The target was a cell wall hydrolase from Eubacteriales.

Target sequence: MVQVEGSDTWLTQEEYEQMCKERDAYKAAEQAEEQSYYNAILQSTETPVPTTTAAIGSLDWDADDSYRLAKIAMAEAEGEDTEGKALVILVVLNRVWSDDFPDTIEGVITEDTQFAAYENGRYDRVEPDADCYLALEMVQVEHWDESRGATYFERTTDETTWHNTTLKKLFTHGNHTFYTEE

Starting minibinder sequence: MTEEQRRRRELTLRFYERLFAEMRAAGLNVINLSDATIEAVRRAMRAVFDAAGLEWRESPIFAR

Predicted starting complex, target first:
């Protein structure tokens, strides 16, 4: 009987060896997926492809808007988990759908005084990473929306702020607190 | 979240991590990829999902 490290679980030697084989097979499959991806890229870049493309997600979103949403998630929520990034994306979208804010993604992001990361130039400097695009996919493809209609957020703080004295608190996620108007 | 949804997110993240590393090395990002490259990436992503037995859905990185 072999005790699994960091666990009260006991395995027979056969079970332990089988578990290790399955883990190694999983790692090999991951490596094969990476190789398959790389080979497909190389083959496809050397062959003609159709010019027809399928837009994904909302018909209101083009490539520039998807990129803008990914950038604001990177700029405002880089240290947050994927859901925290998706919540920032949803704040932007909730504003676009609201009469109280600009009606374009660019207009919302660039509105004077509204996004600190835009105001300080960070938005212009960052490049979205893989997690930002996963967050965007959660919103666009999975229709994940735990924002409760939030149109504001700030870094969670015990200090008095315009947000926490003026707005209705909805919830906290990660290092941010989310709000709506009263 | 379902187990299938968790598997899709995990596979998607791994695919994007590799893709973005390659794009960064080439000085590219999602915006400045050619139509031909986008189609090649779409085919590669679909092939990875097919091999994993997961239903592929169009990804926001392919928006044009």
């Amino acid at each position: 009987m072999v005790q699994v490290e960091g666990s009260d679980t006991w395995l027979t030697q056969e079970e332990y060896e089988q578990m290790c084989k399955e883990r190694d097979a999983y790692k090999a499959a991951e490596q094969a997926e990476e190789q398959s991806y790389y080979n497909a890229i190389l083959q496809s870049t050397e062959t003609p492809v159709p010019t027809t493309t399928a837009a994904i997600g909302s018909l209101d979103w083009d490539a520039d808007d998807s990129y803008r949403l990914a950038k604001i998630a990177m700029a405002e929520a880089e240290g947050e988990d994927t859901e925290g990034k998706a919540l920032v994306i949803l704040v932007v979208l909730n504003r676009v759908w609201s009469d109280d804010f600009p009606d374009t993604i660019e207009g919302v992001i660039t509105e004077d005084t509204q996004f600190a990361a835009y105001e300080n130039g960070r938005y212009d400097r960052v490049e979205p990473d893989a997690d930002c695009y996963l967050a965007l996919e959660m919103v666009q493809v999975e229709h994940w929306d735990e924002s409760r209609g939030a149109t504001y957020f700030e870094r969670t703080t015990d200090e008095t702020t315009w947000h926490n004295t003026t707005l209705k608190k909805l919830f906290t996620h990660g290092n941010h607190t989310f709000y709506t108007e009263e | 979240m379902t187990e299938e949804q968790r598997r899709r997110r995990e596979l998607t993240l791994r695919f994007y991590e590799r893709l973005f590393a390659e794009m960064r090395a080439a000085g590219l990002n999602v915006i400045n990829l050619s139509d031909a490259t986008i189609e090649a990436v779409r085919r590669a992503m679909r092939a990875v999902f097919d091999a994993a037995g997961l239903e592929w859905r169009e990804s926001p990185i392919f928006a044009r």

All structures and binding effects described here were predicted by computation, not measured in a laboratory.

## Mutant 1: N29->H/W56->F

Binder loop residue N29 lay against target E127 and hydrogen-bonded to it, while W56 had no steady contact. The mutant was predicted to bind more tightly and became the current lead. In a shifted pose, H29 kept the hydrogen bond and both packed against and hydrogen-bonded to target Y67. Binder V30 also reached that tyrosine, and L13 gained target D131. A ring able to pack and hydrogen-bond plausibly suited this site, although F56, still without contact, may have contributed.

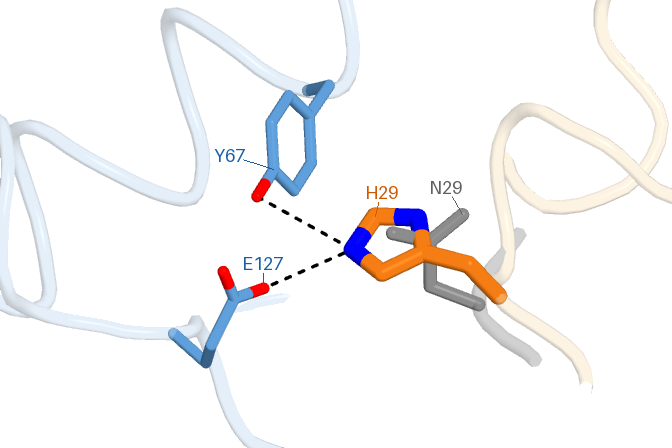
N29->H with target Y67 and E127, showing the old side chain in gray, the new one in orange and target residues in blue. The close-ups each come from a single predicted structure, whose polar contacts are dashed; some don't hold up in repeat predictions, and the text doesn't count them.

## Mutant 2: A47->L/R64->L

Binder A47, in the second helix, made no lasting contact, and the terminal R64 only grazed target D62 and A63. Predicted binding was weaker. L64 settled against target A63, S66, Y67 and Y133, but the pose shifted, parting binder V30 from both tyrosines and L13 from target L134. The new packing may have come at the expense of more useful contacts.

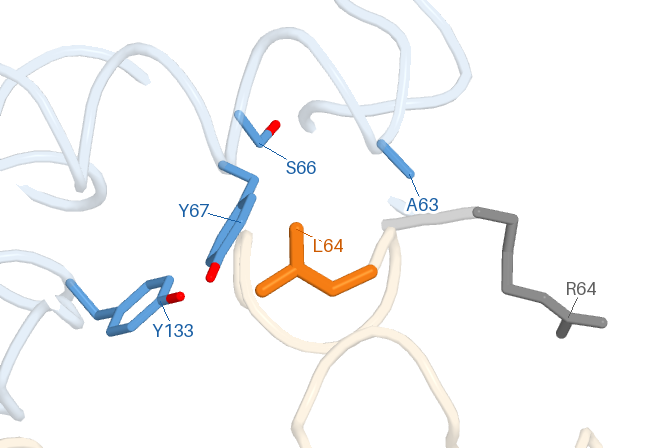
R64->L with target A63, S66, Y67 and Y133.

## Mutant 3: Y16->A/R18->Q

In the binder's first helix, Y16 packed against target A130 and Y133 and hydrogen-bonded to E137, whereas R18 had no steady partner. The mutant was predicted to bind far more weakly, and could not be placed reliably on the target. Alanine was probably too small to cover the nonpolar patch beneath the tyrosine, though the two mutations were not separated.

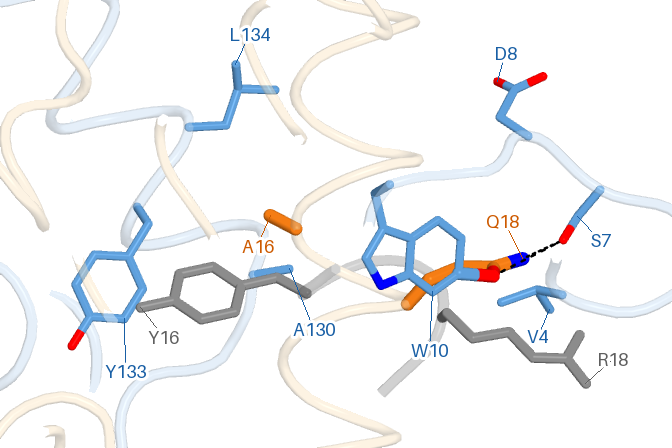
Y16->A/R18->Q with target residues including A130, Y133 and L134.

## Mutant 4: I31->K/A63->R

Binder loop residue I31 rested on target Y67, and binder A63 brushed target W61, D62, A63 and S66. This pair was predicted to bind more weakly. K31 still touched target Y67 and R63 reached Q140, while the pose shifted and binder V30 lost target Y133. A charge at 31 or extra bulk at 63 may have fitted poorly, but the contacts did not settle which.

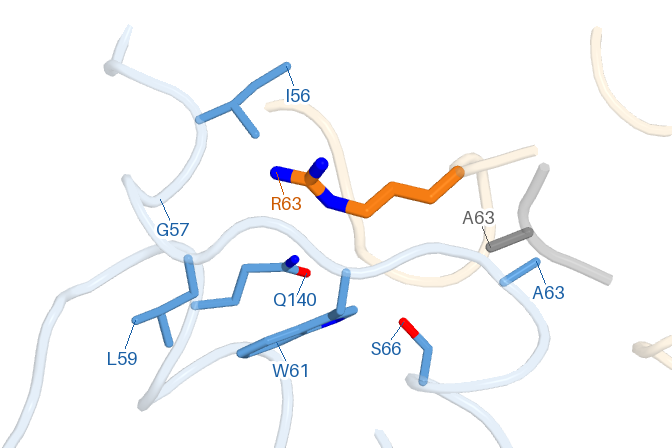
A63->R with target residues including W61, A63, S66 and Q140.

## Mutant 5: V41->I/I61->L

Binder V41, in the second helix, had no persistent contact, and loop residue I61 barely reached target Y133. Predicted binding was essentially unchanged, and the current lead stayed. The new isoleucine met target I41 and L61 packed on target Y133, but binder V30 slipped off that tyrosine. Small gains and losses perhaps cancelled.

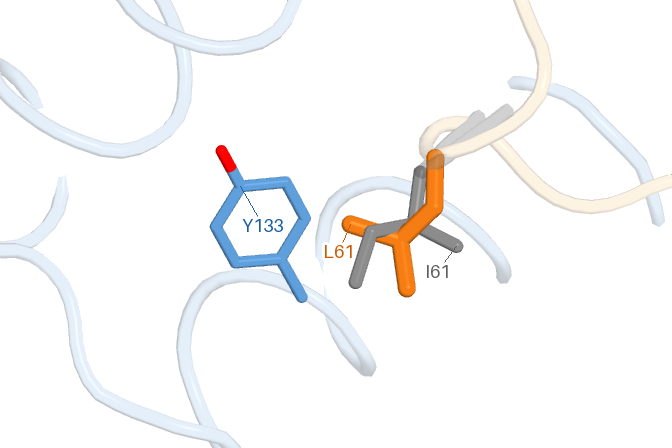
I61->L with target Y133.

## Mutant 6: Y16->L/I31->M/E58->D/I61->V

Binder Y16 covered target A130 and Y133 and hydrogen-bonded to E137, and I31 lay on target Y67. In the binder's tail, E58 and I61 only skimmed target V141 and Y133, respectively. Together, the mutations were predicted to tighten binding, and all were carried into the new lead.

L16 retained the packing without the hydrogen bond, suggesting that nonpolar bulk was what alanine had lacked. The flexible, uncharged M31 spread across target A63, D64 and Y67, while D58 met target G57 and V61 packed on Y133. Binder V30 again lost target Y133, so that contact seemed dispensable. No single mutation could be credited.

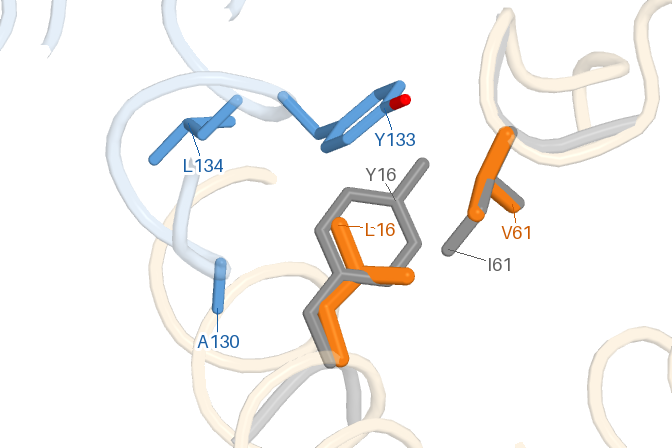
Y16->L/I61->V with target A130, Y133 and L134.

## Mutant 7: F20->L/A52->K

F20, on the binder's first helix, packed against target D129, A130 and Y133, while A52 in the second helix had no regular contact. The mutant was predicted to bind more weakly than the current lead. It took a different pose, although L20 touched the same residues. Leucine may have filled the site less well than a flat aromatic ring, but an effect of K52 could not be excluded.

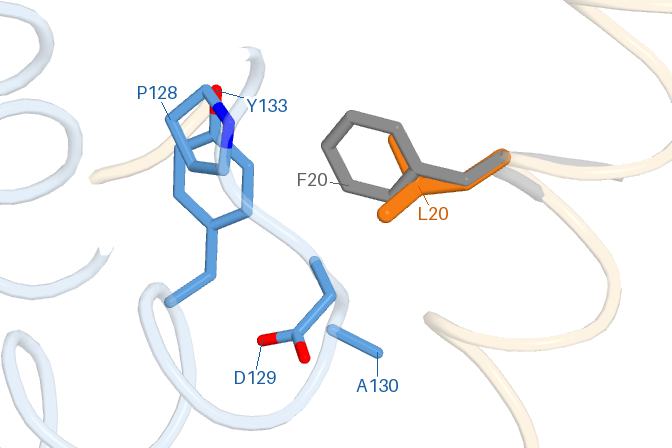
F20->L with target P128, D129, A130 and Y133.

## Mutant 8: L13->N/A63->G

Binder L13, in the first helix, sat on target A130, D131 and L134, and binder A63 touched the target's own A63. Much weaker binding was predicted, in a different pose. N13 kept only target L134, and G63 barely met target D62 and A63. A polar amide was probably a poor match for the nonpolar patch, and glycine may also have loosened the tail.

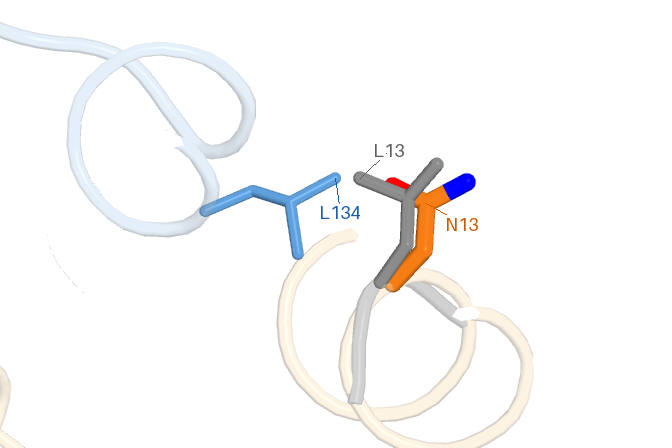
L13->N with target L134.

## Mutant 9: R9->H/L11->Q/R18->L/L19->Q

Of these first-helix binder residues, only R9 engaged the target steadily, packing along L134 and M138 and forming a salt bridge with E142. The mutant was predicted to bind far more weakly, with no dependable pose. Histidine, shorter and mostly neutral, was unlikely to replace arginine's reach and charge. Losing the leucines could also have disturbed the binder's fold.

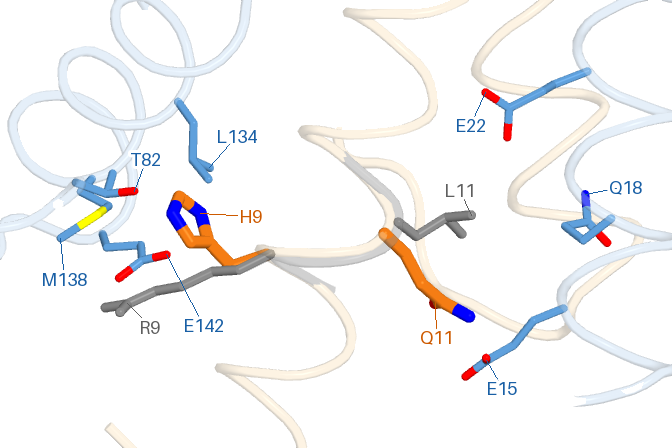
R9->H/L11->Q overlaid on the earlier pose, with target residues including L134, M138 and E142.

## Mutant 10: E17->Q/E22->L/A51->V/R64->Q

Binder E17 packed on target A130 from the first helix. Binder E22 and R64 only grazed target R23 and A63, respectively, and A51 had no steady contact. Predicted binding fell sharply, and no reliable pose emerged. These modest contacts did not explain so large a loss.

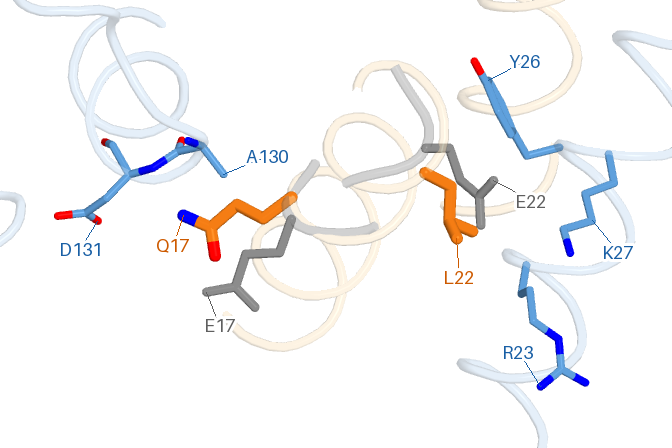
E17->Q/E22->L overlaid on the earlier pose, with target R23, Y26, K27, A130 and D131.

## Mutant 11: L13->P/R14->M/P60->N/R64->H

Binder L13 covered target A130, D131 and L134, and the tail's P60 packed on target L136 and E137. Binder R14 brushed target M19 and E22, and R64 brushed target A63. This combination was predicted to bind much more weakly. The pose changed, and none of the new residues held a steady contact. Proline likely disrupted the first helix, while asparagine removed a rigid packing surface from the tail.

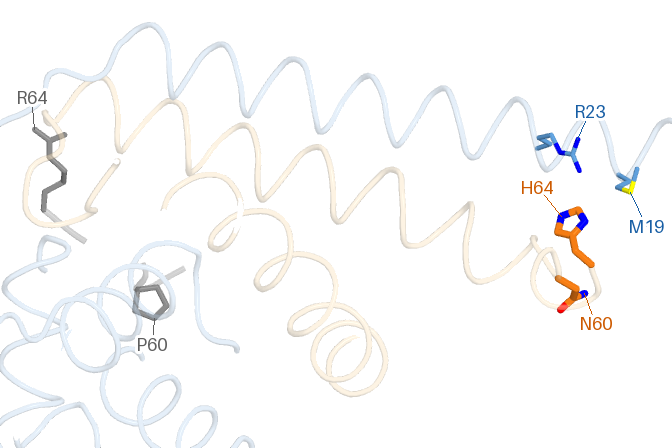
P60->N/R64->H with target M19 and R23.

## Mutant 12: L13->E/P60->A

Binder L13 lay on target A130, D131 and L134, and P60 on target L136 and E137. The prediction was again for far weaker binding. In a different pose, E13 barely reached target Y67 and A60 had no stable partner. Glutamate would have put a negative charge on a nonpolar patch beside target D131. Every replacement of L13 or P60 fared badly, though none was tested alone.

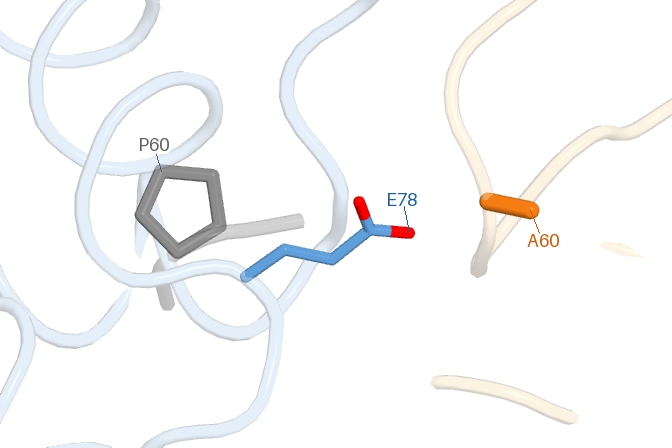
P60->A with target E78.

## Mutant 13: R7->A/R9->M/L11->K/E22->K

Within the binder's first helix, R9 packed on target L134 and M138 and paired with E142. R7 and L11 lacked steady contacts, and E22 skimmed target R23. The mutant was predicted to bind far more weakly and had no trustworthy pose. Methionine offered length without charge, so the missing salt bridge was a plausible cause. Both mutants lacking R9 also lacked L11, however, which left the attribution uncertain.

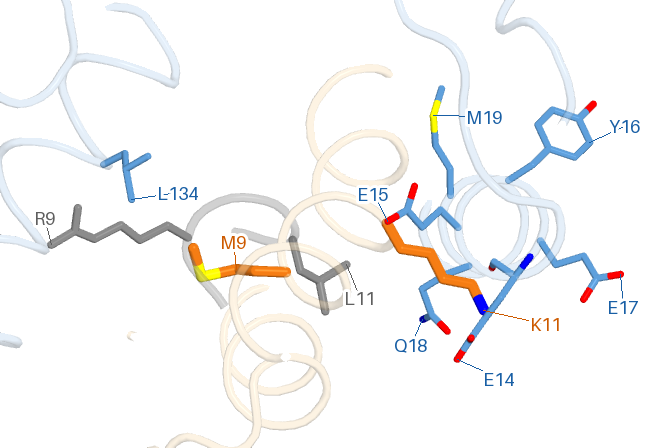
R9->M/L11->K overlaid on the earlier pose, with target residues including E15, Q18, M19 and L134.

## Mutant 14: F20->L/L28->S

Binder F20 rested on target D129, A130 and Y133, while loop residue L28 made no sustained contact. Binding was predicted to be much weaker. The pose changed, and neither new residue touched the target steadily. The loss exceeded that of the earlier F20->L mutant, hinting that L28 helped to hold the binder's shape.

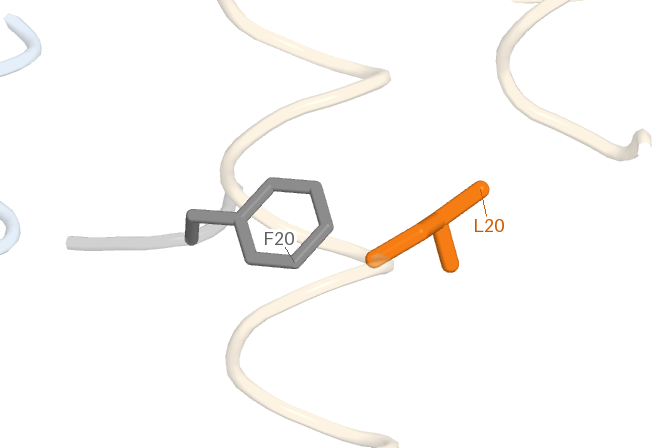
F20->L, with no target residue near enough to be drawn.

## Mutant 15: T12->S/R43->Q

Binder T12, in the first helix, packed on target L134, and R43 in the second had no steady contact. The mutant was predicted to bind more tightly and became the current lead. In a different pose, S12 hydrogen-bonded to target E137, the former partner of binder Y16. Dropping threonine's methyl group may have freed the hydroxyl to reach the carboxylate, though Q43, still without contact, could have acted indirectly.

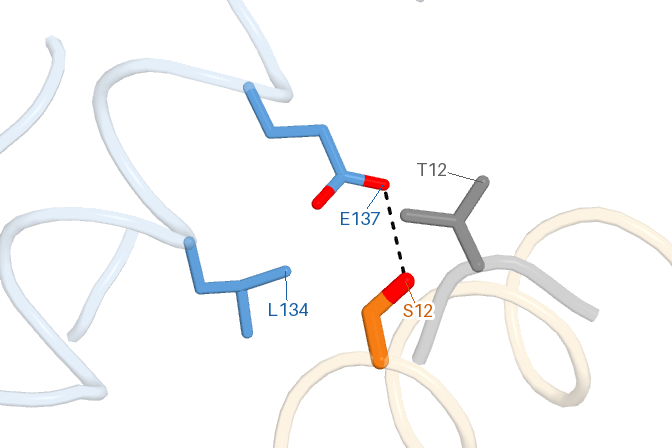
T12->S with target L134 and E137.

## What the target wants

The best design was mutant 15, which also carried the mutations of mutants 1 and 6. It was predicted to bind far more tightly than the starting binder, with a confidently modelled interface.

Final sequence: MTEEQRRRRELSLRFLERLFAEMRAAGLHVMNLSDATIEAVRQAMRAVFDAAGLEFRDSPVFAR

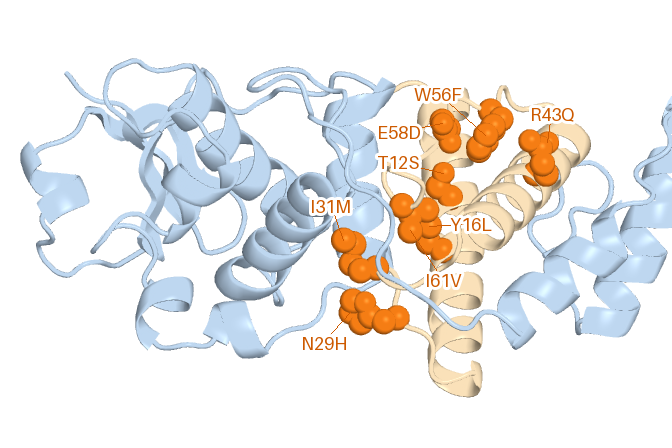
The final complex, with the target in pale blue, the binder in pale orange and side chains that differ from the start as orange spheres.

The predictions favored a nonpolar face on the binder's first helix, with L13, L16 and F20 covering the target surface around A130, Y133 and L134. Beside it they favored a long, positive side chain at binder position 9, where arginine finally formed salt bridges with target E83 and E142, and a small hydroxyl at 12 for target E137.

Around target Y67, the preferred binder loop offered a hydrogen-bonding ring at 29 and nonpolar side chains at 30 and 31. In the binder's tail, proline at 60 packed on target L136 and E137, and valine at 61 on Y133. Binder S34, T37, A40, V41 and A44 added contacts along target Y37 to S44, though their requirements went largely untested.

Because mutations always came in groups, the warnings remained inferences. The predictions disfavored polar residues or proline at binder position 13, alanine at 16, leucine at 20, lysine at 31, and the loss of R9 or P60. Extra contacts at the binder's tip brought no predicted gain when established packing gave way.